# Fitting a nanobody to aspartate 1-decarboxylase

How does a binder cover a surface where greasy and charged groups lie side by side? This site on aspartate 1-decarboxylase from Thermoactinomycetaceae intersperses valines and leucines with aspartates and an arginine. Burying hydrocarbon is generally favorable, but taking water away from a neighboring charge is costly unless the binder supplies a polar partner.

Target sequence: MLHMTCKGKIHRARVTEANLDYVGSISIDEQLMEAASIRPFEMVQINGLRSAQTWQTYTIPAPYGSGEICVNGPPAHLFRVGDLVIILSVGFFTESDLERFQHRTVLVDEQNHLVDVKTYTRQSAHHIRGGEGK

Starting nanobody: QVQLVESGGGLVQPGGSLRLSCVASGFTEDWRFSNWFRQAPGKEREFVAGVLLSTGETYYADSVKGRFTVSRDDAKNTVYLQMNSLKPEDTGVYYCKRPSSETLSSLWGQGTQVTVSS

Predicted starting complex, target first:
């Protein structure tokens, strides 16, 4: 049995560009992708804080450490420059994989630069608090 | 009050080495990511390297991988950037930066000039 599991999260990053005429994707600062264990072309879910708007698309790396978060194509109808988003990365794991599973929550500053990475196991999940980041 | 002070910049020939230091004072546990950025004249600041102090994980821009190394001396509250095999493209002002995980704002040092020329 495969378990669909959230392996990484970029918490409350700010959309820096929205380009309706580009090919559908999300461009994410490669440093943030690395910190959240997101590889290029992996699918992510984008949750907007303004109105709970949600979109799923694939990732493209943006310049390392730039803080770039650019929504391309159709999601540019849902997200505006300046919107706060939560970007979720999921994987499919066997029970054996889950024995050594780690979830990574990436915190960013006002320029979307990396602040901290909080790592949780299934055993430490009860220590997660809703206000751990803004 | 929190402060970051960089030192160790200078003029060096291509292929040379420098070690930059960033001395931190007044910091609490919520200042967890120690970064180096650089800025060439007329260009934007760009990320160079960093260390996540809570885990020891290191991050390097592709342009410096294998040439630069971040290290730390926690007893001195100091983070180092060892720069080897320097190229003219490495010329710029080097800043250290630490963000706060509580306020999500960042503190920057004053910068130190690195010049690589023959």
């Amino acid at each position: 049995m495969l378990h669909m599991t959230c392996k990484g999260k970029i918490h409350r990053a700010r959309v820096t560009e929205a380009n309706l005429d580009y090919v559908g994707s999300i461009s994410i600062d490669e440093q943030l992708m690395e910190a959240a264990s997101i590889r290029p072309f992996e699918m992510v879910q984008i949750n907007g804080l303004r109105s709970a708007q949600t979109w799923q698309t694939y990732t493209i790396p943006a310049p390392y450490g730039s803080g770039e978060i650019c929504v391309n194509g159709p999601p540019a109808h849902l997200f505006r420059v300046g919107d706060l988003v939560i970007i979720l990365s999921v994987g499919f794991f066997t029970e054996s994989d889950l024995e050594r599973f780690q979830h990574r929550t990436v915190l960013v500053d006002e320029q979307n630069h990396l602040v901290d990475v909080k790592t949780y196991t299934r055993q430490s999940a009860h220590h997660i608090r809703g206000g751990e980041g803004k | 009050q929190v402060q970051l002070v960089e030192s160790g910049g200078g003029l060096v020939q291509p292929g040379g080495s420098l070690r930059l230091s960033c001395v931190a004072s007044g910091f609490t546990e919520d200042w967890r990511f120690s970064n180096w950025f650089r800025q060439a004249p007329g260009k934007e600041r760009e990320f160079v390297a960093g260390v996540l102090l809570s885990t020891g994980e290191t991050y390097y821009a592709d342009s410096v991988k294998g040439r630069f190394t971040v290290s730390r001396d926690d007893a001195k509250n100091t983070v180092y950037l060892q720069m080897n095999s320097l190229k003219p493209e490495d010329t710029g002002v080097y800043y250290c930066k630490r963000p706060s995980s509580e306020t999500l704002s960042s503190l920057w040092g004053q910068g130190t000039q690195v010049t690589v020329s023959s």

All structures and binding changes described here are computational predictions, not experimental observations. Numbering is sequential along each chain and follows no antibody scheme. Each variant is compared with the parent sequence, meaning the best design up to that point.

## CDR1 and the target strand

At the start, all three of the binder's complementarity-determining regions (CDRs) meet the target strand running from Val115 to Val117. The framework also takes part, with Phe37 against target His113 and Phe47 against target Gln31, Tyr64 and Gly65.

The substitution F33L, in CDR1, gives a predicted loss. Phenylalanine rests on target Leu114, while leucine touches both Leu114 and Val115, and binder Leu104 loses contact with target Asp109. A flat ring may fit here better than a branched chain, although the contacts alone do not explain the loss.

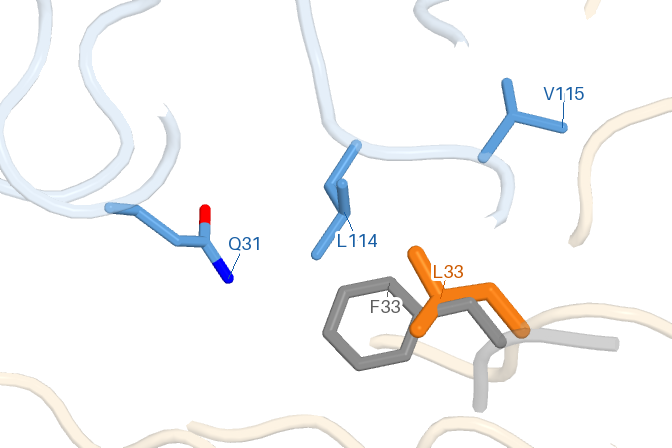
F33L beside target Gln31, Leu114 and Val115, with the old side chain in gray, the new one in orange and target residues in blue. These views use one predicted model apiece and draw its polar contacts as dashes; some don't hold up in repeat predictions, and the text doesn't count them.

## CDR2 and the base of CDR3

With S54A+S106N, predicted affinity is much lower. In CDR2, Ser54 only grazes target Asp116, and alanine makes no lasting contact. In CDR3, Ser106 hydrogen-bonds to target Asp109, whereas the longer asparagine bonds to and lies against target Gln111, and the binder shifts. Losing the aspartate partner is a plausible cause, but the two substitutions are not tested separately.

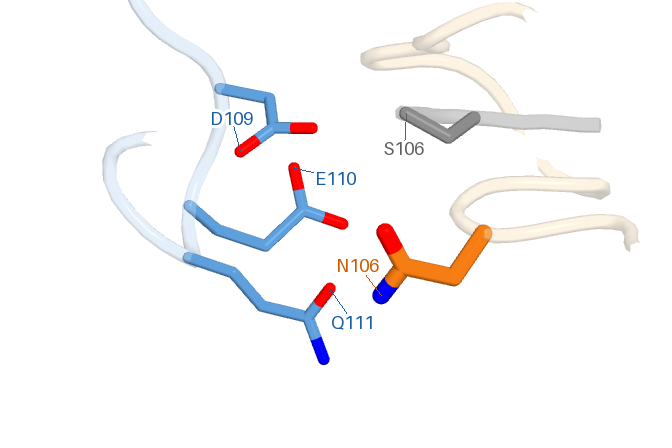
S106N near target Asp109, Glu110 and Gln111.

L52R+Y59M brings a large predicted loss. Both positions belong to CDR2: Leu52 lies against target Asp116 and Val117, and Tyr59 nestles among target Glu34, Ala35, Tyr64 and Leu114. The variant cannot be placed reliably on the target, so its contacts are unknown. Adding a charge at one packing site and removing a ring from another may disturb both.

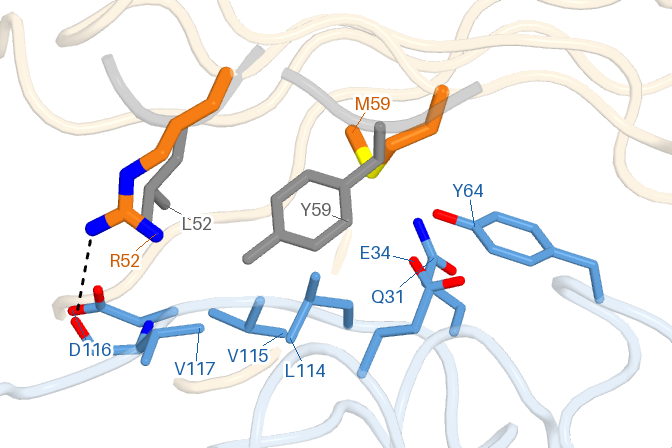
L52R+Y59M with target Gln31, Glu34, Tyr64 and Leu114 through Val117.

For E57L+L104T, the predicted loss is large, and no dependable binding arrangement emerges. In the parent sequence, Glu57 of CDR2 forms a salt bridge with target Arg104, while the binder's own Leu104, in CDR3, touches target Asp109 and Val115. Leucine cannot form that ion pair, and threonine offers less nonpolar surface, so either substitution could be responsible.

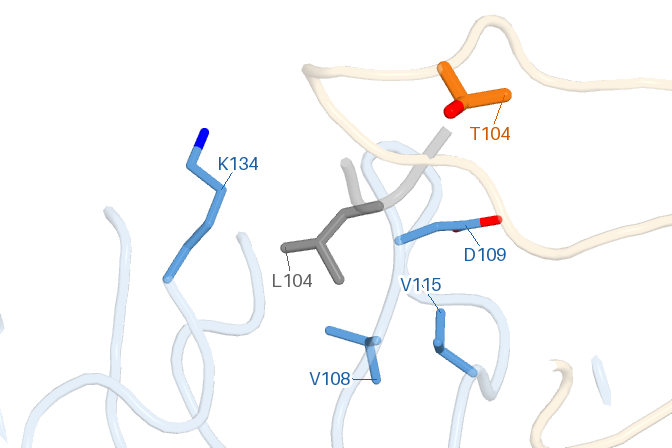
L104T, laid onto the pose of the parent sequence, near target Val108, Asp109, Val115 and Lys134.

## CDR3 and CDR1 around target Val115 and Asp116

S101F, in CDR3, lowers predicted affinity. Serine merely brushes target Val115, while phenylalanine reaches target Leu107 and Lys118. Elsewhere, binder Tyr59 gains a hydrogen bond to target Arg104, and binder Leu104 leaves target Asp109. These changes give no clear reason for the loss, a reminder that new contacts need not improve a design.

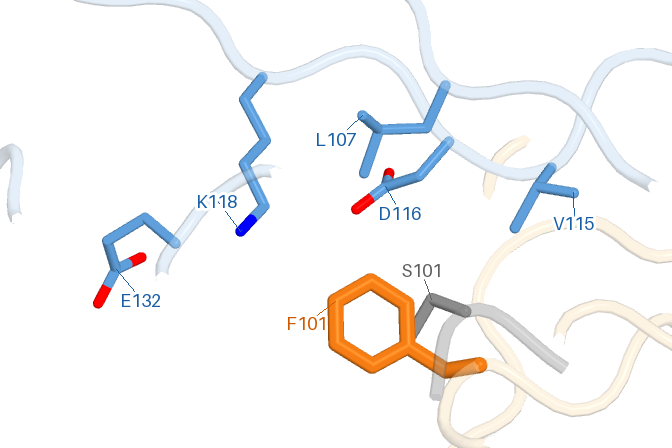
S101F among target Leu107, Val115, Asp116 and Lys118.

P99A+S101R, both in CDR3, produces a predicted gain. Alanine keeps proline's contact with target Val115. Arginine extends along target Leu107, Asp116 and Lys118 and forms a salt bridge with Asp116, though it also approaches the lysine's positive charge. Binder Phe33 picks up target Val115, and binder Leu104 trades target Asp109 for Leu107.

The new ion pair may help, as may freeing the backbone from proline's ring, but neither substitution can take sole credit. Both are carried forward in the new parent sequence.

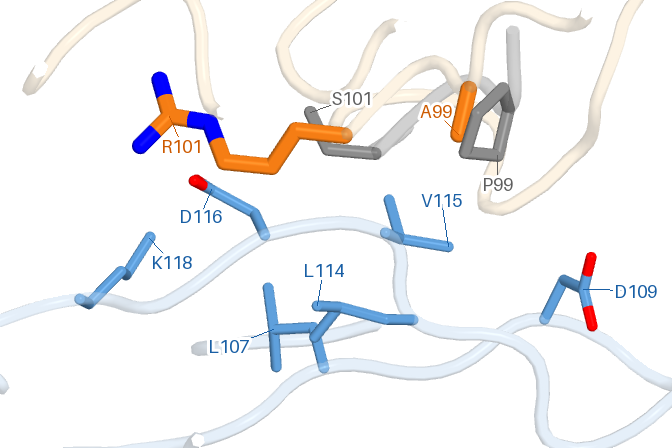
P99A+S101R with target Leu107, Val115, Asp116 and Lys118.

Predicted affinity is higher with R32S, in CDR1. Arginine lies against target Asp116; serine preserves that contact and adds a hydrogen bond to the backbone of target Val115. Binder Phe33 also forms a main-chain hydrogen bond with that valine. Meanwhile, binder Arg101 withdraws from target Leu107 and Lys118, and binder Asp62 no longer sits near the like-charged target Glu30.

A small polar side chain plausibly lets CDR1 settle against the strand, with reduced charge repulsion as a possible further benefit. R32S joins the parent sequence.

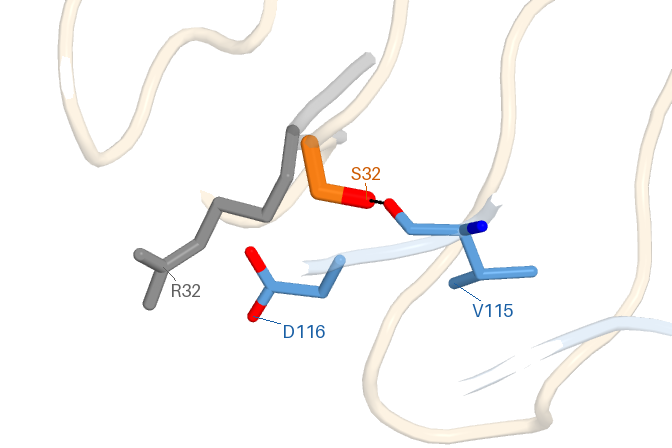
R32S next to target Val115 and Asp116.

## The rim of the interface

D30G+E102L leaves predicted affinity about the same. Neither position 30 in CDR1 nor position 102 in CDR3 holds a persistent target contact before or after, which probably explains why their negative charges are dispensable. The parent sequence is retained.

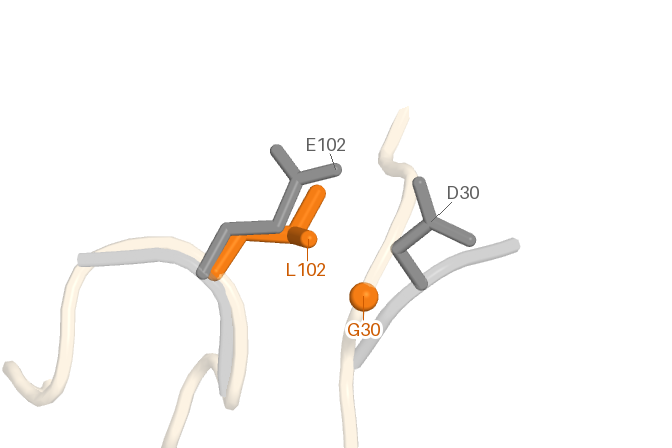
D30G+E102L, with no target residue close enough to be drawn.

S105T, in CDR3, makes no appreciable predicted difference and is not kept. Serine and threonine both just skim target Asp109, so the extra methyl group appears to find little to do.

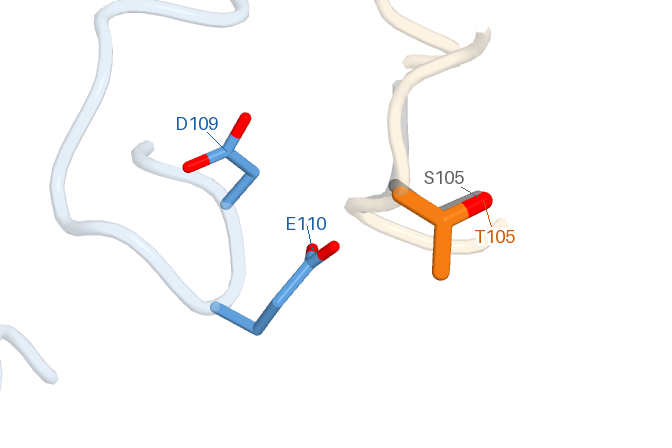
S105T near target Asp109 and Glu110.

## CDR2 packing and the neighboring loops

Y59T causes a large predicted loss. Of tyrosine's partners on the target, threonine retains Tyr64 but gives up Glu34, Ala35 and Leu114. It hydrogen-bonds to target Gln31, and binder Lys97 gains a bond to target Gln111, while the salt bridge from binder Glu57 to target Arg104 disappears. The new hydrogen bonds apparently cannot replace that ion pair and a ring broad enough to span helix and loop residues.

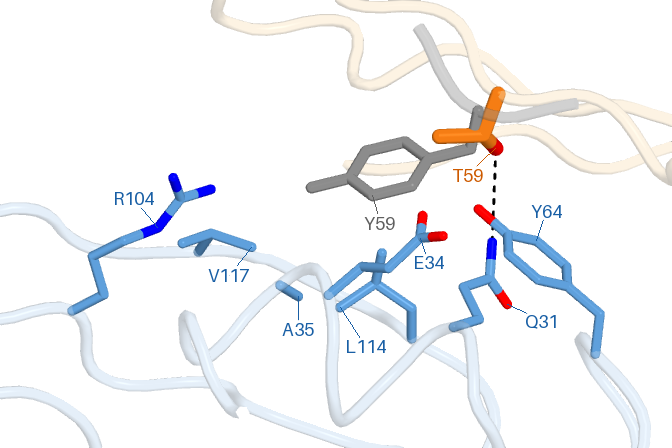
Y59T among target Gln31, Glu34, Ala35, Tyr64, Arg104 and Leu114.

With L52F, predicted affinity is far lower. Leucine's fit against target Asp116 and Val117 gives way to a complex too uncertain to interpret. Since phenylalanine is also hydrophobic, size and shape probably matter here.

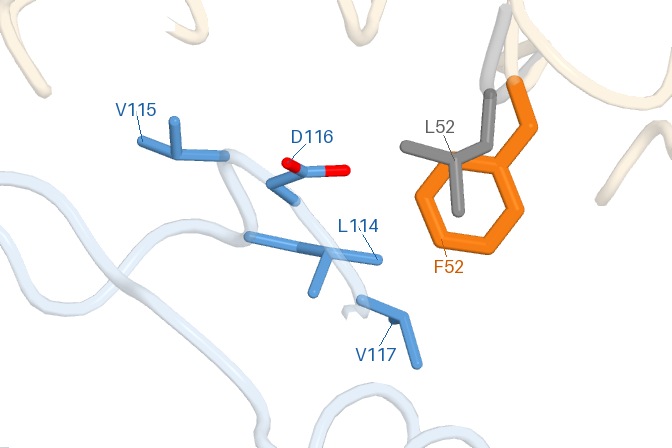
L52F beside target Leu114, Val115, Asp116 and Val117.

The combination D30G+S105T is predicted to bind about as well as the parent sequence, which stays in place. Position 30 still has no stable contact, and Thr105 lightly touches target Glu110 as well as Asp109. Both positions again look peripheral.

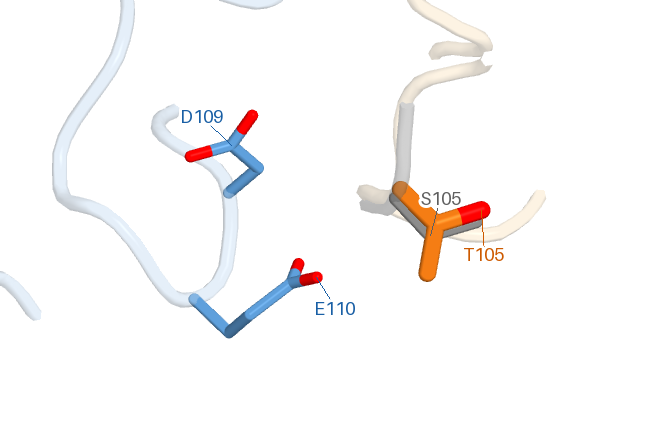
S105T, from D30G+S105T, with target Asp109 and Glu110.

L52P results in a predicted loss. Proline gives up leucine's contact with target Val117 and scarcely reaches Asp116. Other binder residues find partners: Asn35 hydrogen-bonds to the backbone of target Leu114, Thr55 meets target Val117, and Lys97 bonds to target Gln111. These additions seem not to make up for leucine's fit, and proline may also constrain the loop.

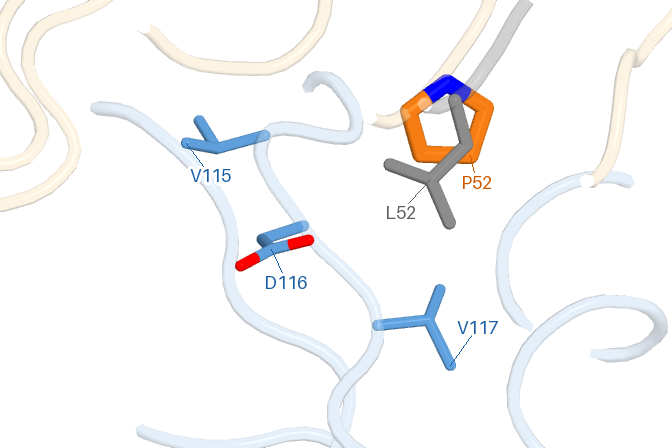
L52P alongside target Val115, Asp116 and Val117.

A large predicted loss follows L52M+R101L, for which no reliable placement is found. The variant exchanges the branched leucine against target Asp116 and Val117 for a more flexible chain, and removes the charge that pairs with Asp116. The other results at position 52 make methionine a suspect, but its effect is not isolated.

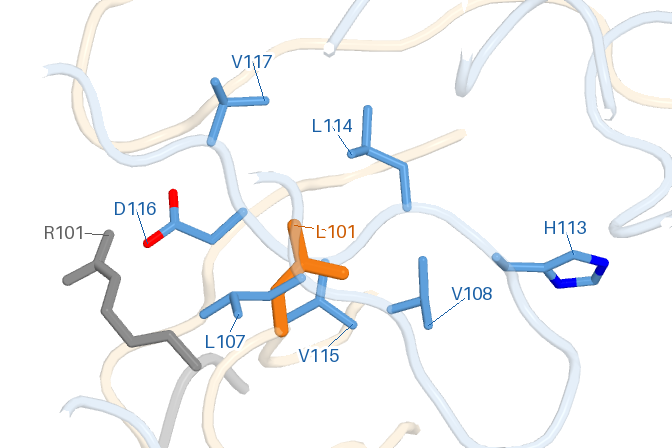
R101L, laid onto the pose of the parent sequence, near target Leu107, Val108 and His113 through Val117.

## Polar side chains of CDR1 and CDR3

E102L alone leaves predicted affinity essentially unchanged and is not adopted. Neither glutamate nor leucine engages the target steadily, so the added hydrocarbon presumably has no target surface to bury.

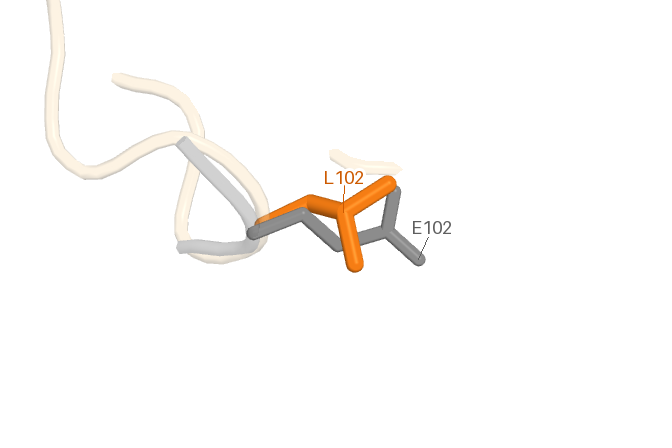
E102L, with no target residue near enough to appear.

For S34G, in CDR1, the prediction is neutral, and the parent sequence keeps its serine. Neither residue makes a sustained target contact. The main-chain hydrogen bond between binder Phe33 and target Val115 is lost, however, suggesting that this bond alone does not account for the benefit of R32S.

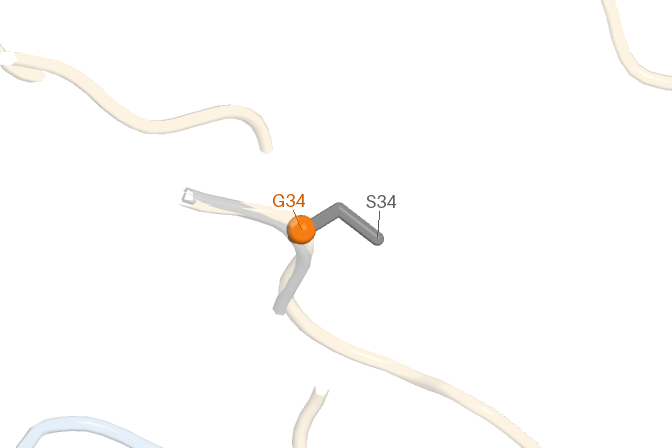
S34G, with no target residue within drawing range.

S106L sharply lowers predicted affinity. Leucine lacks the hydroxyl that bonds to target Asp109, and the variant's position on the target becomes uncertain. Together with the earlier asparagine variant, this suggests that the site favors a short hydrogen-bond donor beside the carboxylate.

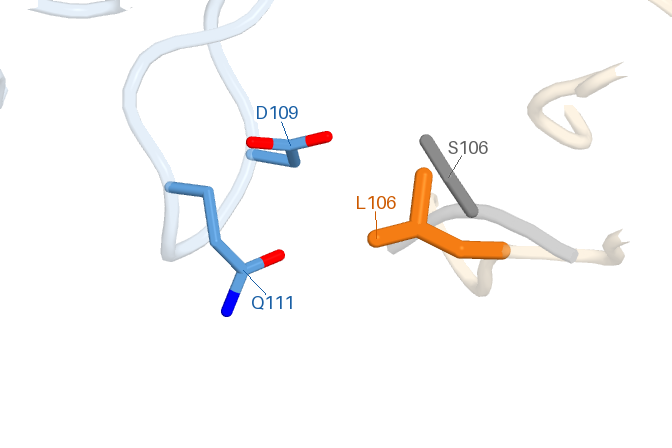
S106L near target Asp109 and Gln111.

S100N+R101S, in CDR3, yields neither a clear predicted gain nor a loss, and is not carried forward. Position 100 only grazes target Val115 with either side chain. Ser101 still touches target Asp116, but without a salt bridge. Binder Phe33 also loses its main-chain bond, and binder Asp62 again approaches target Glu30.

Unless Asn100 compensates in some unseen way, the Arg101 salt bridge is less important than it looks. That raises the possibility that P99A contributes to the earlier paired gain.

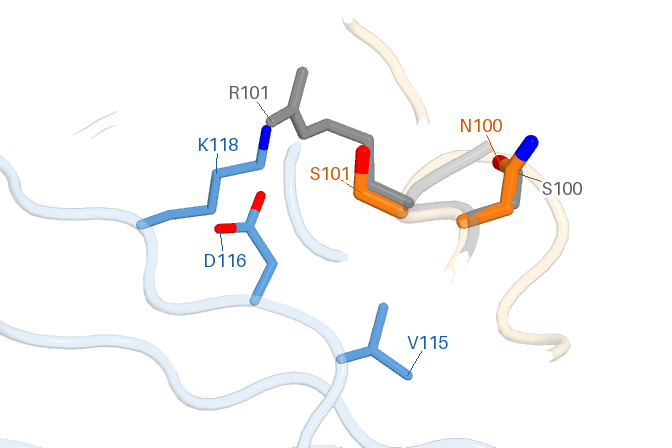
S100N+R101S with target Val115, Asp116 and Lys118.

## The interface as a whole

The best design carries R32S+P99A+S101R. Its predicted affinity is much higher than that of the starting nanobody, and its interface is modelled with confidence.

Final sequence: QVQLVESGGGLVQPGGSLRLSCVASGFTEDWSFSNWFRQAPGKEREFVAGVLLSTGETYYADSVKGRFTVSRDDAKNTVYLQMNSLKPEDTGVYYCKRASRETLSSLWGQGTQVTVSS

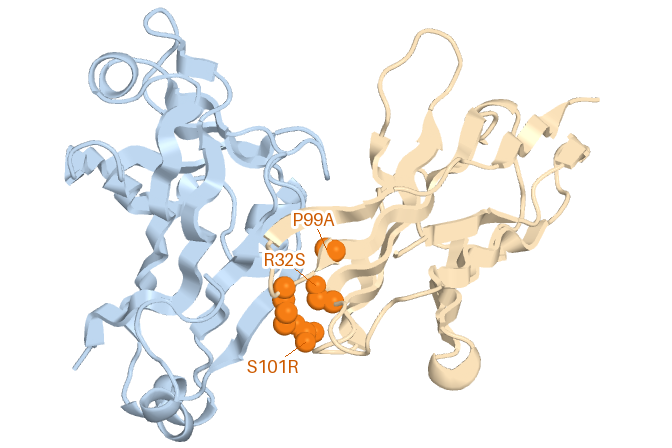
The whole final complex, with the target in pale blue, the binder in pale orange and the side chains changed by R32S+P99A+S101R as orange spheres.

The predictions favor a binder that covers target Leu114 through Val117 with closely fitting side chains. That means phenylalanine at binder position 33, leucine at 52, and a broad tyrosine ring at 59 that also reaches the target helix and Tyr64. Serine is preferred to arginine at binder position 32, where it can bond to the target backbone. Ala99 and Arg101 are favored as a pair, although a positive charge at 101 appears optional.

Around this packing, the favored design gives the target's charges polar partners: binder Glu57 for target Arg104, and binder Lys97 and Ser106 for target Asp109. Of these, only Ser106 is tested alone, while Lys97 and the framework contacts at Phe37 and Phe47 are never varied.

The predictions argue against reshaping binder Leu52, shrinking Tyr59, or placing a bulky hydrophobic group at 101 or 106. Binder positions 30, 34, 102 and 105 tolerate the substitutions tried, but offer no predicted gain from them.